Designing a minibinder against a bacterial DUF4065 domain-containing protein

The starting design is a small helical binder of 63 residues, modelled against a bacterial DUF4065 domain-containing protein. All structures and binding effects described here are computed, not measured.

Target: MIISTTITQSLFYILKNTGTCDKLKLIKLLYLADKYHLIRYGRTILNDDYYAMEYGPVGTTVKDILSFDYPTNISKNEFEYLNKLIEKTGTYDYRAKNVDISLDMLSETDIEALDFIIKTFGDKESFELSEYTHKYPEWAQYEDLLKNGVTKRIHLRTEEFLSVLGDDDPIKMPDEHIDESRKILKSNTSYA

Starting design: MDKKKVREFVRIAKGRFNPGNKSIRDIAVEAYKEFSPEEREYLRRLMAPGIFEELEKAAEEEE

A model of the two together, with the target as the first chain:
């Protein structure tokens, strides 16, 4: 419920700012936003489970929500909230409904990540985004396995998202900052 | 200000702050109280508004 609410609000925010998007584009934009936020702040926005697939990394909860498939892939409450905010306008197309809602599951830094991804990647076509995400090491290391049919998907660990493409990567941070985020992910501080 | 400390708190505590579970609540409140005003403002930016409000309220009730 909390994860699905955050995902639905994130999708709504993207769609409100970019207009109609297809499923592949939304999946890639949210992956990039999670990567941005992890690198900068040491946590993802969505806390989704990610797999490397043929067209790039895929958050599986995002994929299930975008199916609009109640009750098979999402619960009644998840569908009702999703349907309140987002309209499926074609087989694979979506747009934000004209509703006024509180984005109460999105922090200021979550919005920062979404704004950055919208500005940087929001006007790109879904195929172009797919090819871009293929460049990141977390996907590229599995390219041969995915393309030759050895497997259809491979689980991605959150730590793998800390890679960047060098100086030209728009989500790049200094190596020192990325190392801090890596240490945060490995932290075993006993607060429980 | 130690931003790394705040980010670490958010990662560890975000799925564990539960005002109904006294042990988790007490740990989160204790950590929150040790943050400076600048660190608490950074924390506010990192947390969902509703969750931060609950943490703030819990810390006030411990006074």
């Amino acid at each position: 419920m909390i994860i699905s609410t955050t995902i639905t609000q994130s999708l709504f925010y993207i769609l409100k700012n970019t207009g109609t998007c297809d499923k592949l584009k939304l999946i890639k934009l949210l992956y990039l936003a999670d990567k941005y936020h992890l690198i900068r702040y040491g946590r993802t926005i969505l806390n989704d489970d990610y797999y490397a697939m043929e067209y790039g990394p895929v958050g599986t909860t995002v994929k299930d929500i975008l199916s609009f498939d109640y009750p098979t892939n999402i619960s009644k409450n998840e569908f009702e909230y999703l349907n309140k905010l987002i309209e499926k306008t074609g087989t694979y197309d979506y747009r934000a409904k004209n509703v006024d809602i509180s984005l109460d599951m999105l922090s200021e830094t979550d919005i920062e990540a979404l704004d950055f991804i919208i500005k940087t990647f929001g006007d790109k076509e879904s195929f172009e985004l797919s090819e871009y995400t293929h460049k990141y090491p977390e996907w590229a290391q599995y390219e041969d396995l995915l393309k030759n049919g050895v497997t259809k998907r491979i689980h991605l660990r959150t730590e793998e998202f800390l890679s960047v493409l060098g100086d030209d990567d728009p989500i790049k941070m200094p190596d020192e900052h990325i190392d801090e985020s890596r240490k945060i992910l490995k932290s075993n501080t006993s607060y429980a | 200000m130690d931003k790394k400390k705040v980010r670490e708190f958010v990662r560890i505590a975000k799925g564990r702050f539960n005002p109904g579970n006294k042990s988790i609540r007490d740990i989160a409140v204790e950590a929150y109280k040790e943050f400076s005003p600048e660190e608490r403002e950074y924390l506010r930016r990192l947390m969902a508004p509703g969750i931060f409000e609950e943490l703030e309220k819990a810390a006030e009730e411990e006074e």

The binder's first helix lies along the target's C-terminal stretch, from Glu180 to Tyr191. The end of its third helix and the start of its fourth meet the target between Asp104 and Thr109. Both regions also reach target Tyr41 and Arg43. Each variant is made from, and compared with, the baseline, meaning the best design so far.

1. Binder Met47, in a loop, only grazes target Ser107. What happens on mutating Met47 to Phe?

Prediction: The variant ranks worse. The ring also just brushes Ser107, and binder Leu46 gains a backbone hydrogen bond to that serine. These contacts do not explain the decline.

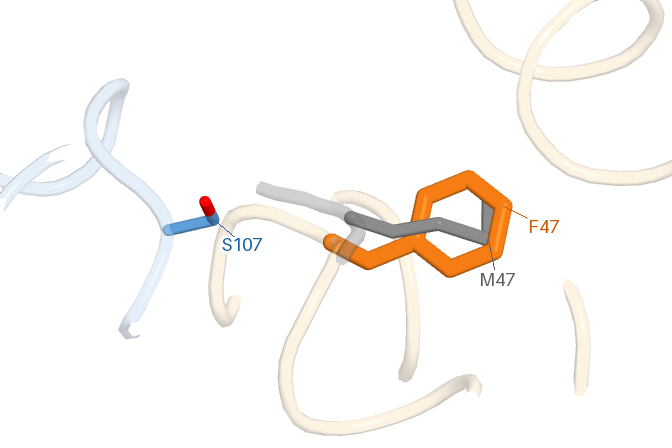
Met47 to Phe beside target Ser107, with the old side chain gray, the new one orange and target residues blue. Each close-up shows one of several predicted models, with close polar atoms joined by dashes; a bond that most other predictions lack is treated as absent in the text.

2. Binder Arg7 packs on target Tyr41 and Ile184 and forms a salt bridge with Glu180. Binder Glu8 touches target Ile184 and hydrogen-bonds to Ser187. How does Arg7 to Asn with Glu8 to Lys fare?

Prediction: The pair is expected to diminish binding. Asn7 keeps only Ile184, while Lys8 rests on target Tyr191. The lost salt bridge is a plausible cause, though either mutation could contribute.

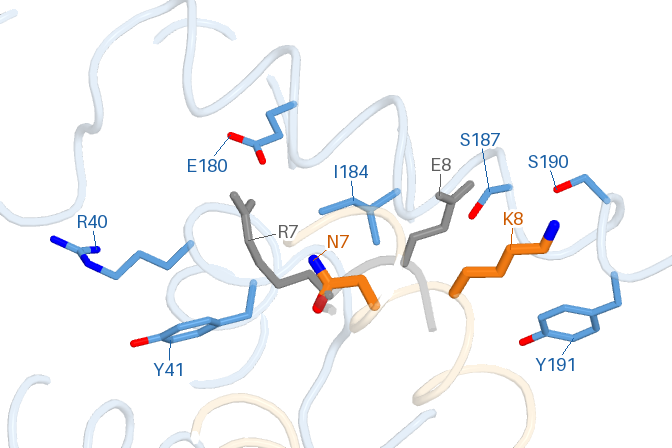
Arg7 to Asn and Glu8 to Lys, with target Tyr41, Glu180, Ile184, Ser187 and Tyr191.

3. Binder Leu46, in the third helix, packs against target Tyr41 and Thr109, and its backbone hydrogen-bonds to target Arg43. What follows from Leu46 to Ala?

Prediction: This is predicted to be severely damaging, leaving no reliable placement for the binder. Alanine's methyl group probably cannot fill the space that leucine occupies between the two target side chains.

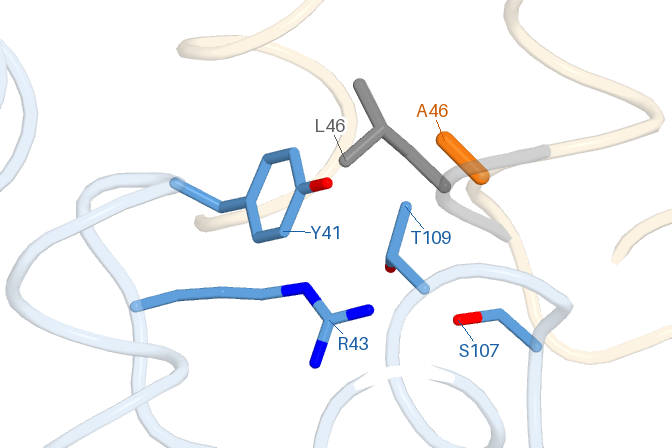
Leu46 to Ala, near target Tyr41, Arg43 and Thr109.

4. Binder Arg16, in a loop, has no lasting target contact. Binder Arg45 makes backbone hydrogen bonds with target Glu108 and Thr109, and both packs on Glu108 and pairs with its charge. What about Arg16 to Ala with Arg45 to Gly?

Prediction: The variant ranks far worse, and its position on the target becomes uncertain. Glycine removes the salt bridge and may loosen the helix end, making it the likelier cause, although it is not tested alone.

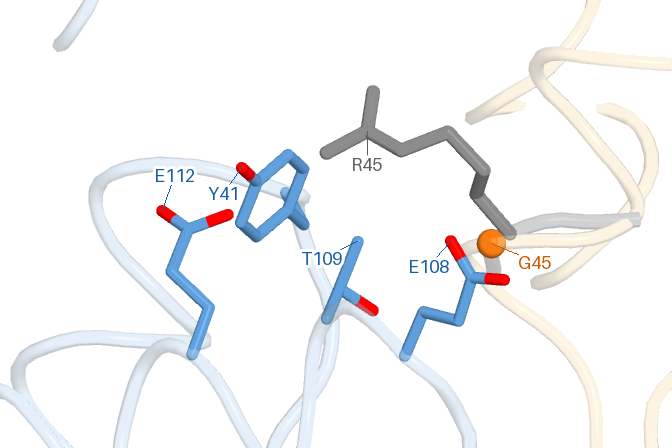
Arg45 to Gly, laid onto the baseline's pose near target Glu108 and Thr109.

5. Binder Arg11 packs on target Ile184 and Leu185 and hydrogen-bonds to the backbone of Ile184 and Ser187. What if Arg11 to Tyr is combined with Met47 to Leu, beside target Ser107?

Prediction: Modelled binding diminishes. Tyr11 packs on target Ile184, Leu185 and Asn188 without those hydrogen bonds, and Leu47 still hardly touches Ser107. Binder Ile12 and Ile27 lose their packing on target Tyr191. Either loss might matter, and the two mutations cannot be separated.

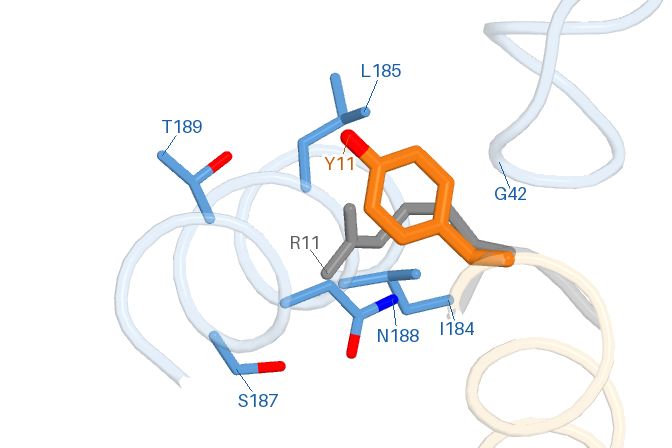
Arg11 to Tyr, among target Ile184, Leu185, Ser187 and Asn188.

6. Binder Arg7 pairs with target Glu180, and binder Glu8 bonds to target Ser187. What comes of Arg7 to Lys with Glu8 to Arg?

Prediction: The pair is predicted to be tolerated, with no clear gain, so the baseline stays. Lys7 preserves the salt bridge and packing and adds a hydrogen bond to the backbone of target Arg40. Arg8 simply leans on Ser187. A long, positive side chain seems to suit position 7.

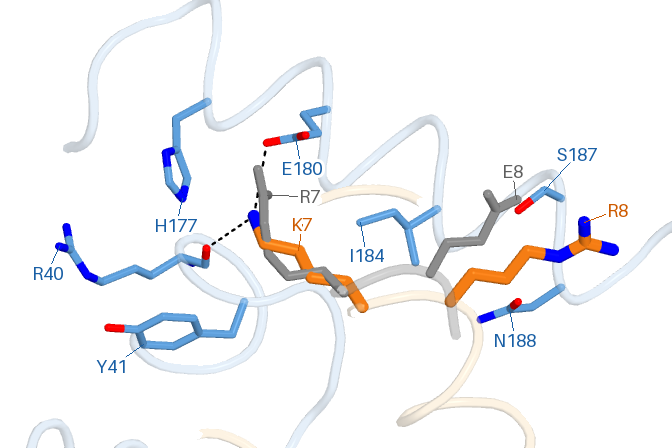
Arg7 to Lys and Glu8 to Arg, with target Arg40, Tyr41, Glu180, Ile184 and Ser187.

7. Binder Glu8 meets target Ile184 and Ser187, whereas binder Arg16 has no regular partner. How do Glu8 to Pro and Arg16 to Pro compare?

Prediction: The variant ranks about level and is not kept. Neither proline holds a target contact, and the binder shifts. It loses several first-helix contacts, but its Val10 now meets target Ile184 and its Lys14 meets target Tyr191, which may compensate.

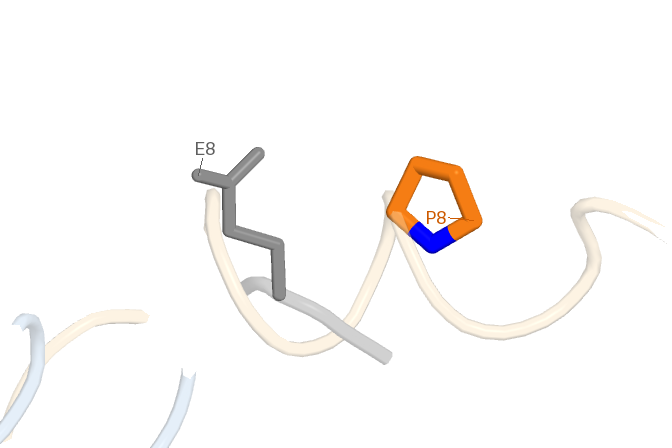
Glu8 to Pro, with the old binder laid onto the new pose and no target residue near enough to draw.

8. Binder Arg11 lies against target Ile184 and Leu185, bonding to the backbone there. What does Arg11 to Ser do?

Prediction: It is predicted to boost binding and becomes the baseline. Ser11 hydrogen-bonds to the backbone of target Gly42 and engages target Asn188 through both side chain and backbone. Binder Arg16 also gains a bond to Asn188, although Ile27 leaves target Tyr191. A small polar residue probably lets these groups approach closely.

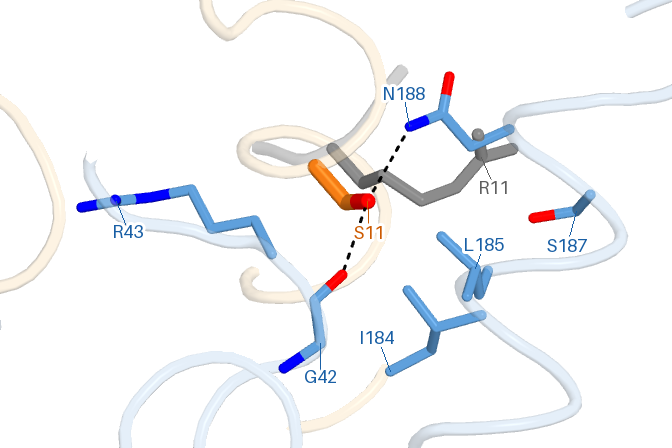
Arg11 to Ser, with target Gly42, Ile184, Leu185 and Asn188.

9. Binder Ala48, in a loop, packs on target Met105, and binder Pro49 begins the fourth helix against target Asp104. What is the effect of Ala48 to Glu with Pro49 to Leu?

Prediction: The ranking falls sharply, and no dependable complex emerges. Glutamate may be too large, or repelled by nearby acidic target residues, while leucine gives up proline's rigidity. Either could be responsible.

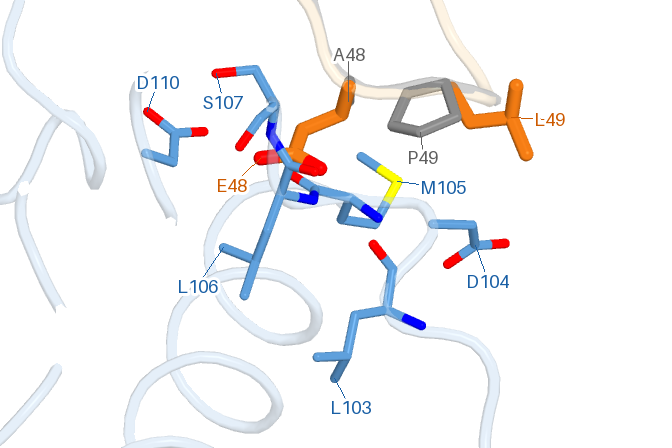
Ala48 to Glu and Pro49 to Leu, laid onto the baseline's pose near target Asp104 and Met105.

10. In the current baseline, binder Val10 packs on target Arg43. How does Val10 to Pro fare?

Prediction: It is predicted to be damaging. The binder moves, Pro10 only skims target Asn188, and binder Ser11 loses its bond to target Gly42. Lacking an amide hydrogen, proline may distort this part of the first helix.

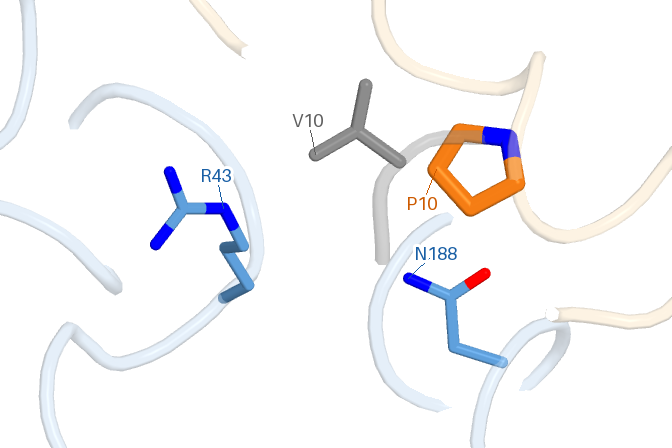
Val10 to Pro, with target Arg43 and Asn188.

11. Binder Arg7 still touches target Tyr41 and Ile184 and pairs with Glu180. What about Arg7 to Gln alone?

Prediction: This variant ranks worse. Gln7 retains only Ile184, while binder Lys4 and Glu8 lose contacts with target Ile184 and Ser187, respectively. Together with the asparagine and lysine variants, this suggests that position 7 benefits from reach and positive charge.

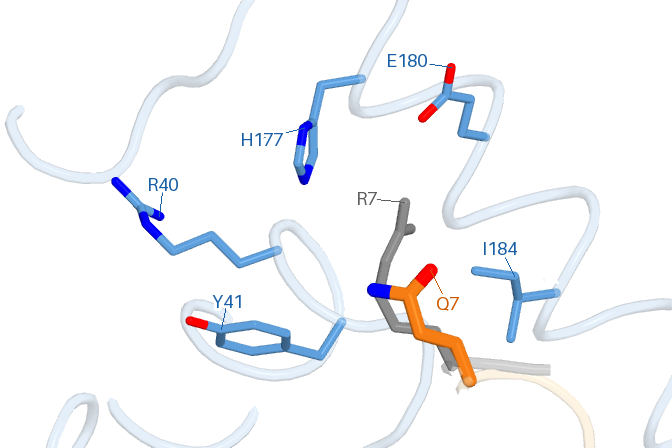
Arg7 to Gln, near target Tyr41, Glu180 and Ile184.

12. Binder Lys4 rests on target Ile184, and binder Ala48 on target Met105. What happens with Lys4 to Ile and Ala48 to Phe?

Prediction: The pair is expected to be highly damaging, and the binder finds no convincing position. As with glutamate, a larger residue at 48 may crowd the target around Met105, but neither variant isolates that change.

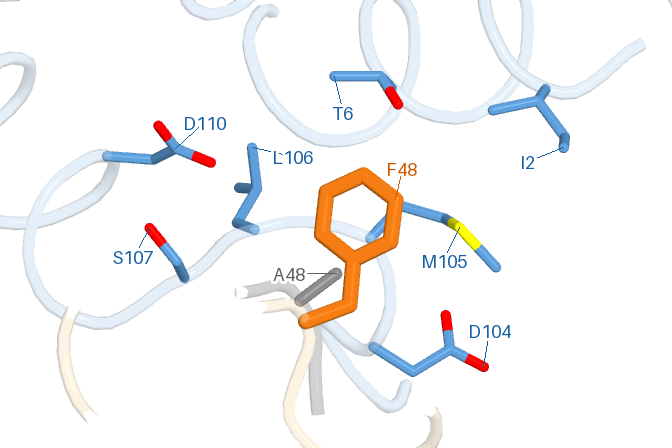
Ala48 to Phe, near target Asp104, Met105 and Ser107.

13. Binder Ser11 hydrogen-bonds to target Gly42 and Asn188. What results from Ser11 to Leu?

Prediction: Computed binding weakens. Leu11 packs on target Ile184, Leu185 and Asn188, but serine's bonds disappear, as does the one from binder Arg16 to Asn188. New hydrogen bonds from binder Lys14 and Arg45 apparently fail to compensate. The site seems to favor a small polar group over hydrophobic bulk.

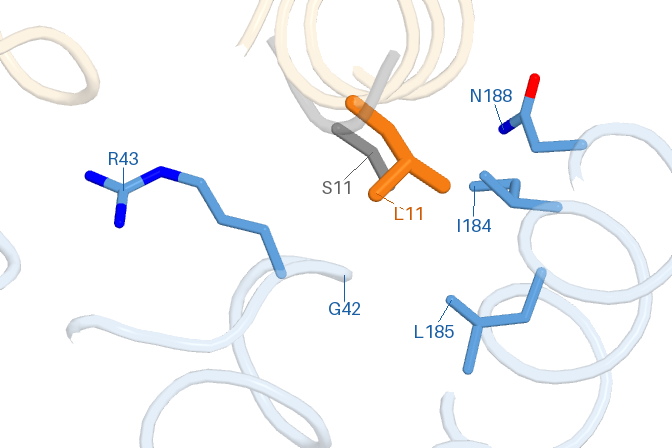
Ser11 to Leu, among target Gly42, Ile184, Leu185 and Asn188.

14. Binder Ile12 now only brushes target Ser187 and Asn188, and binder Gly50, in the fourth helix, scarcely meets target Asp104. How do Ile12 to Tyr and Gly50 to Lys fare?

Prediction: The pair is predicted to be advantageous and becomes the baseline. Tyr12 packs on target Asn188 and Tyr191, and binder Phe9 and Ile27 join it on Tyr191. Lys50 packs on target Asp104 and Met105 and makes a backbone hydrogen bond with Asp104. Both mutations plausibly fill underused space, so neither takes sole credit.

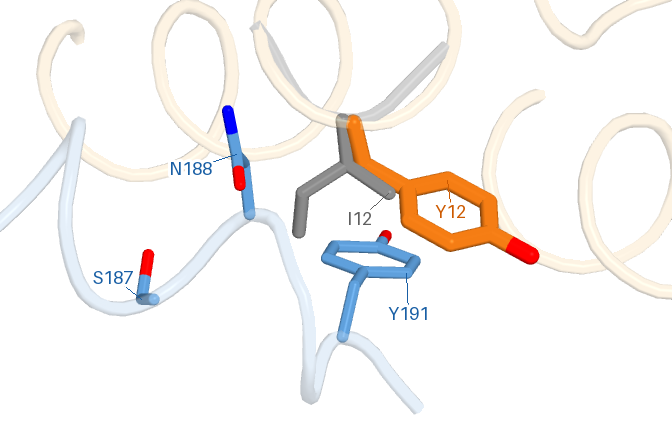
Ile12 to Tyr, with target Ser187, Asn188 and Tyr191.

15. Binder Leu43, in the third helix, has no persistent target contact, while binder Pro49 packs on target Asp104. What follows from Leu43 to Val with Pro49 to Val?

Prediction: The variant ranks much worse, with no trustworthy binding arrangement. Losing proline may again disturb the start of the fourth helix, though Val43 could also weaken the binder's fold.

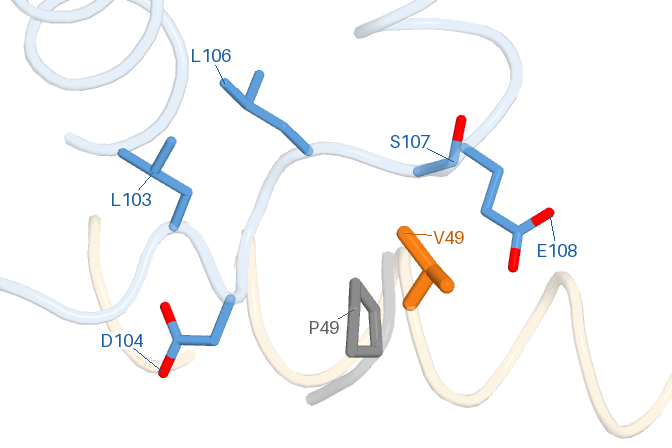
Pro49 to Val, laid onto the baseline's pose near target Asp104 and Ser107.

The best design overall is variant 14, carrying Arg11 to Ser, Ile12 to Tyr and Gly50 to Lys. It ranks far better than the start, and its interface is predicted with confidence.

Final design: MDKKKVREFVSYAKGRFNPGNKSIRDIAVEAYKEFSPEEREYLRRLMAPKIFEELEKAAEEEE

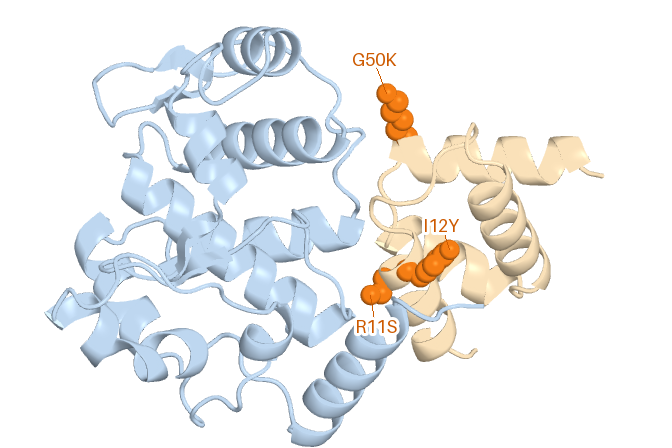
The final complex, with the target pale blue, the binder pale orange and side chains that differ from the start as orange spheres.

Along the binder's first helix, the predictions favor a long, positive residue at 7 for target Glu180 and Tyr41, and a small polar one at 11 for target Gly42 and Asn188. Position 8 appears more forgiving. Tyrosine at 12, against target Tyr191, and lysine at 50, against target Asp104 and Met105, are favored as a pair.

Further along the binder, they favor leucine at 46, packed on target Tyr41 and Thr109. Arg45 facing target Glu108, a small residue at 48 and proline at 49 also look worth keeping, though that evidence comes from paired mutations. The predictions argue against shrinking 46, placing a neutral amide at 7, introducing proline at 10, adding hydrophobic bulk at 11 or putting phenylalanine at 47.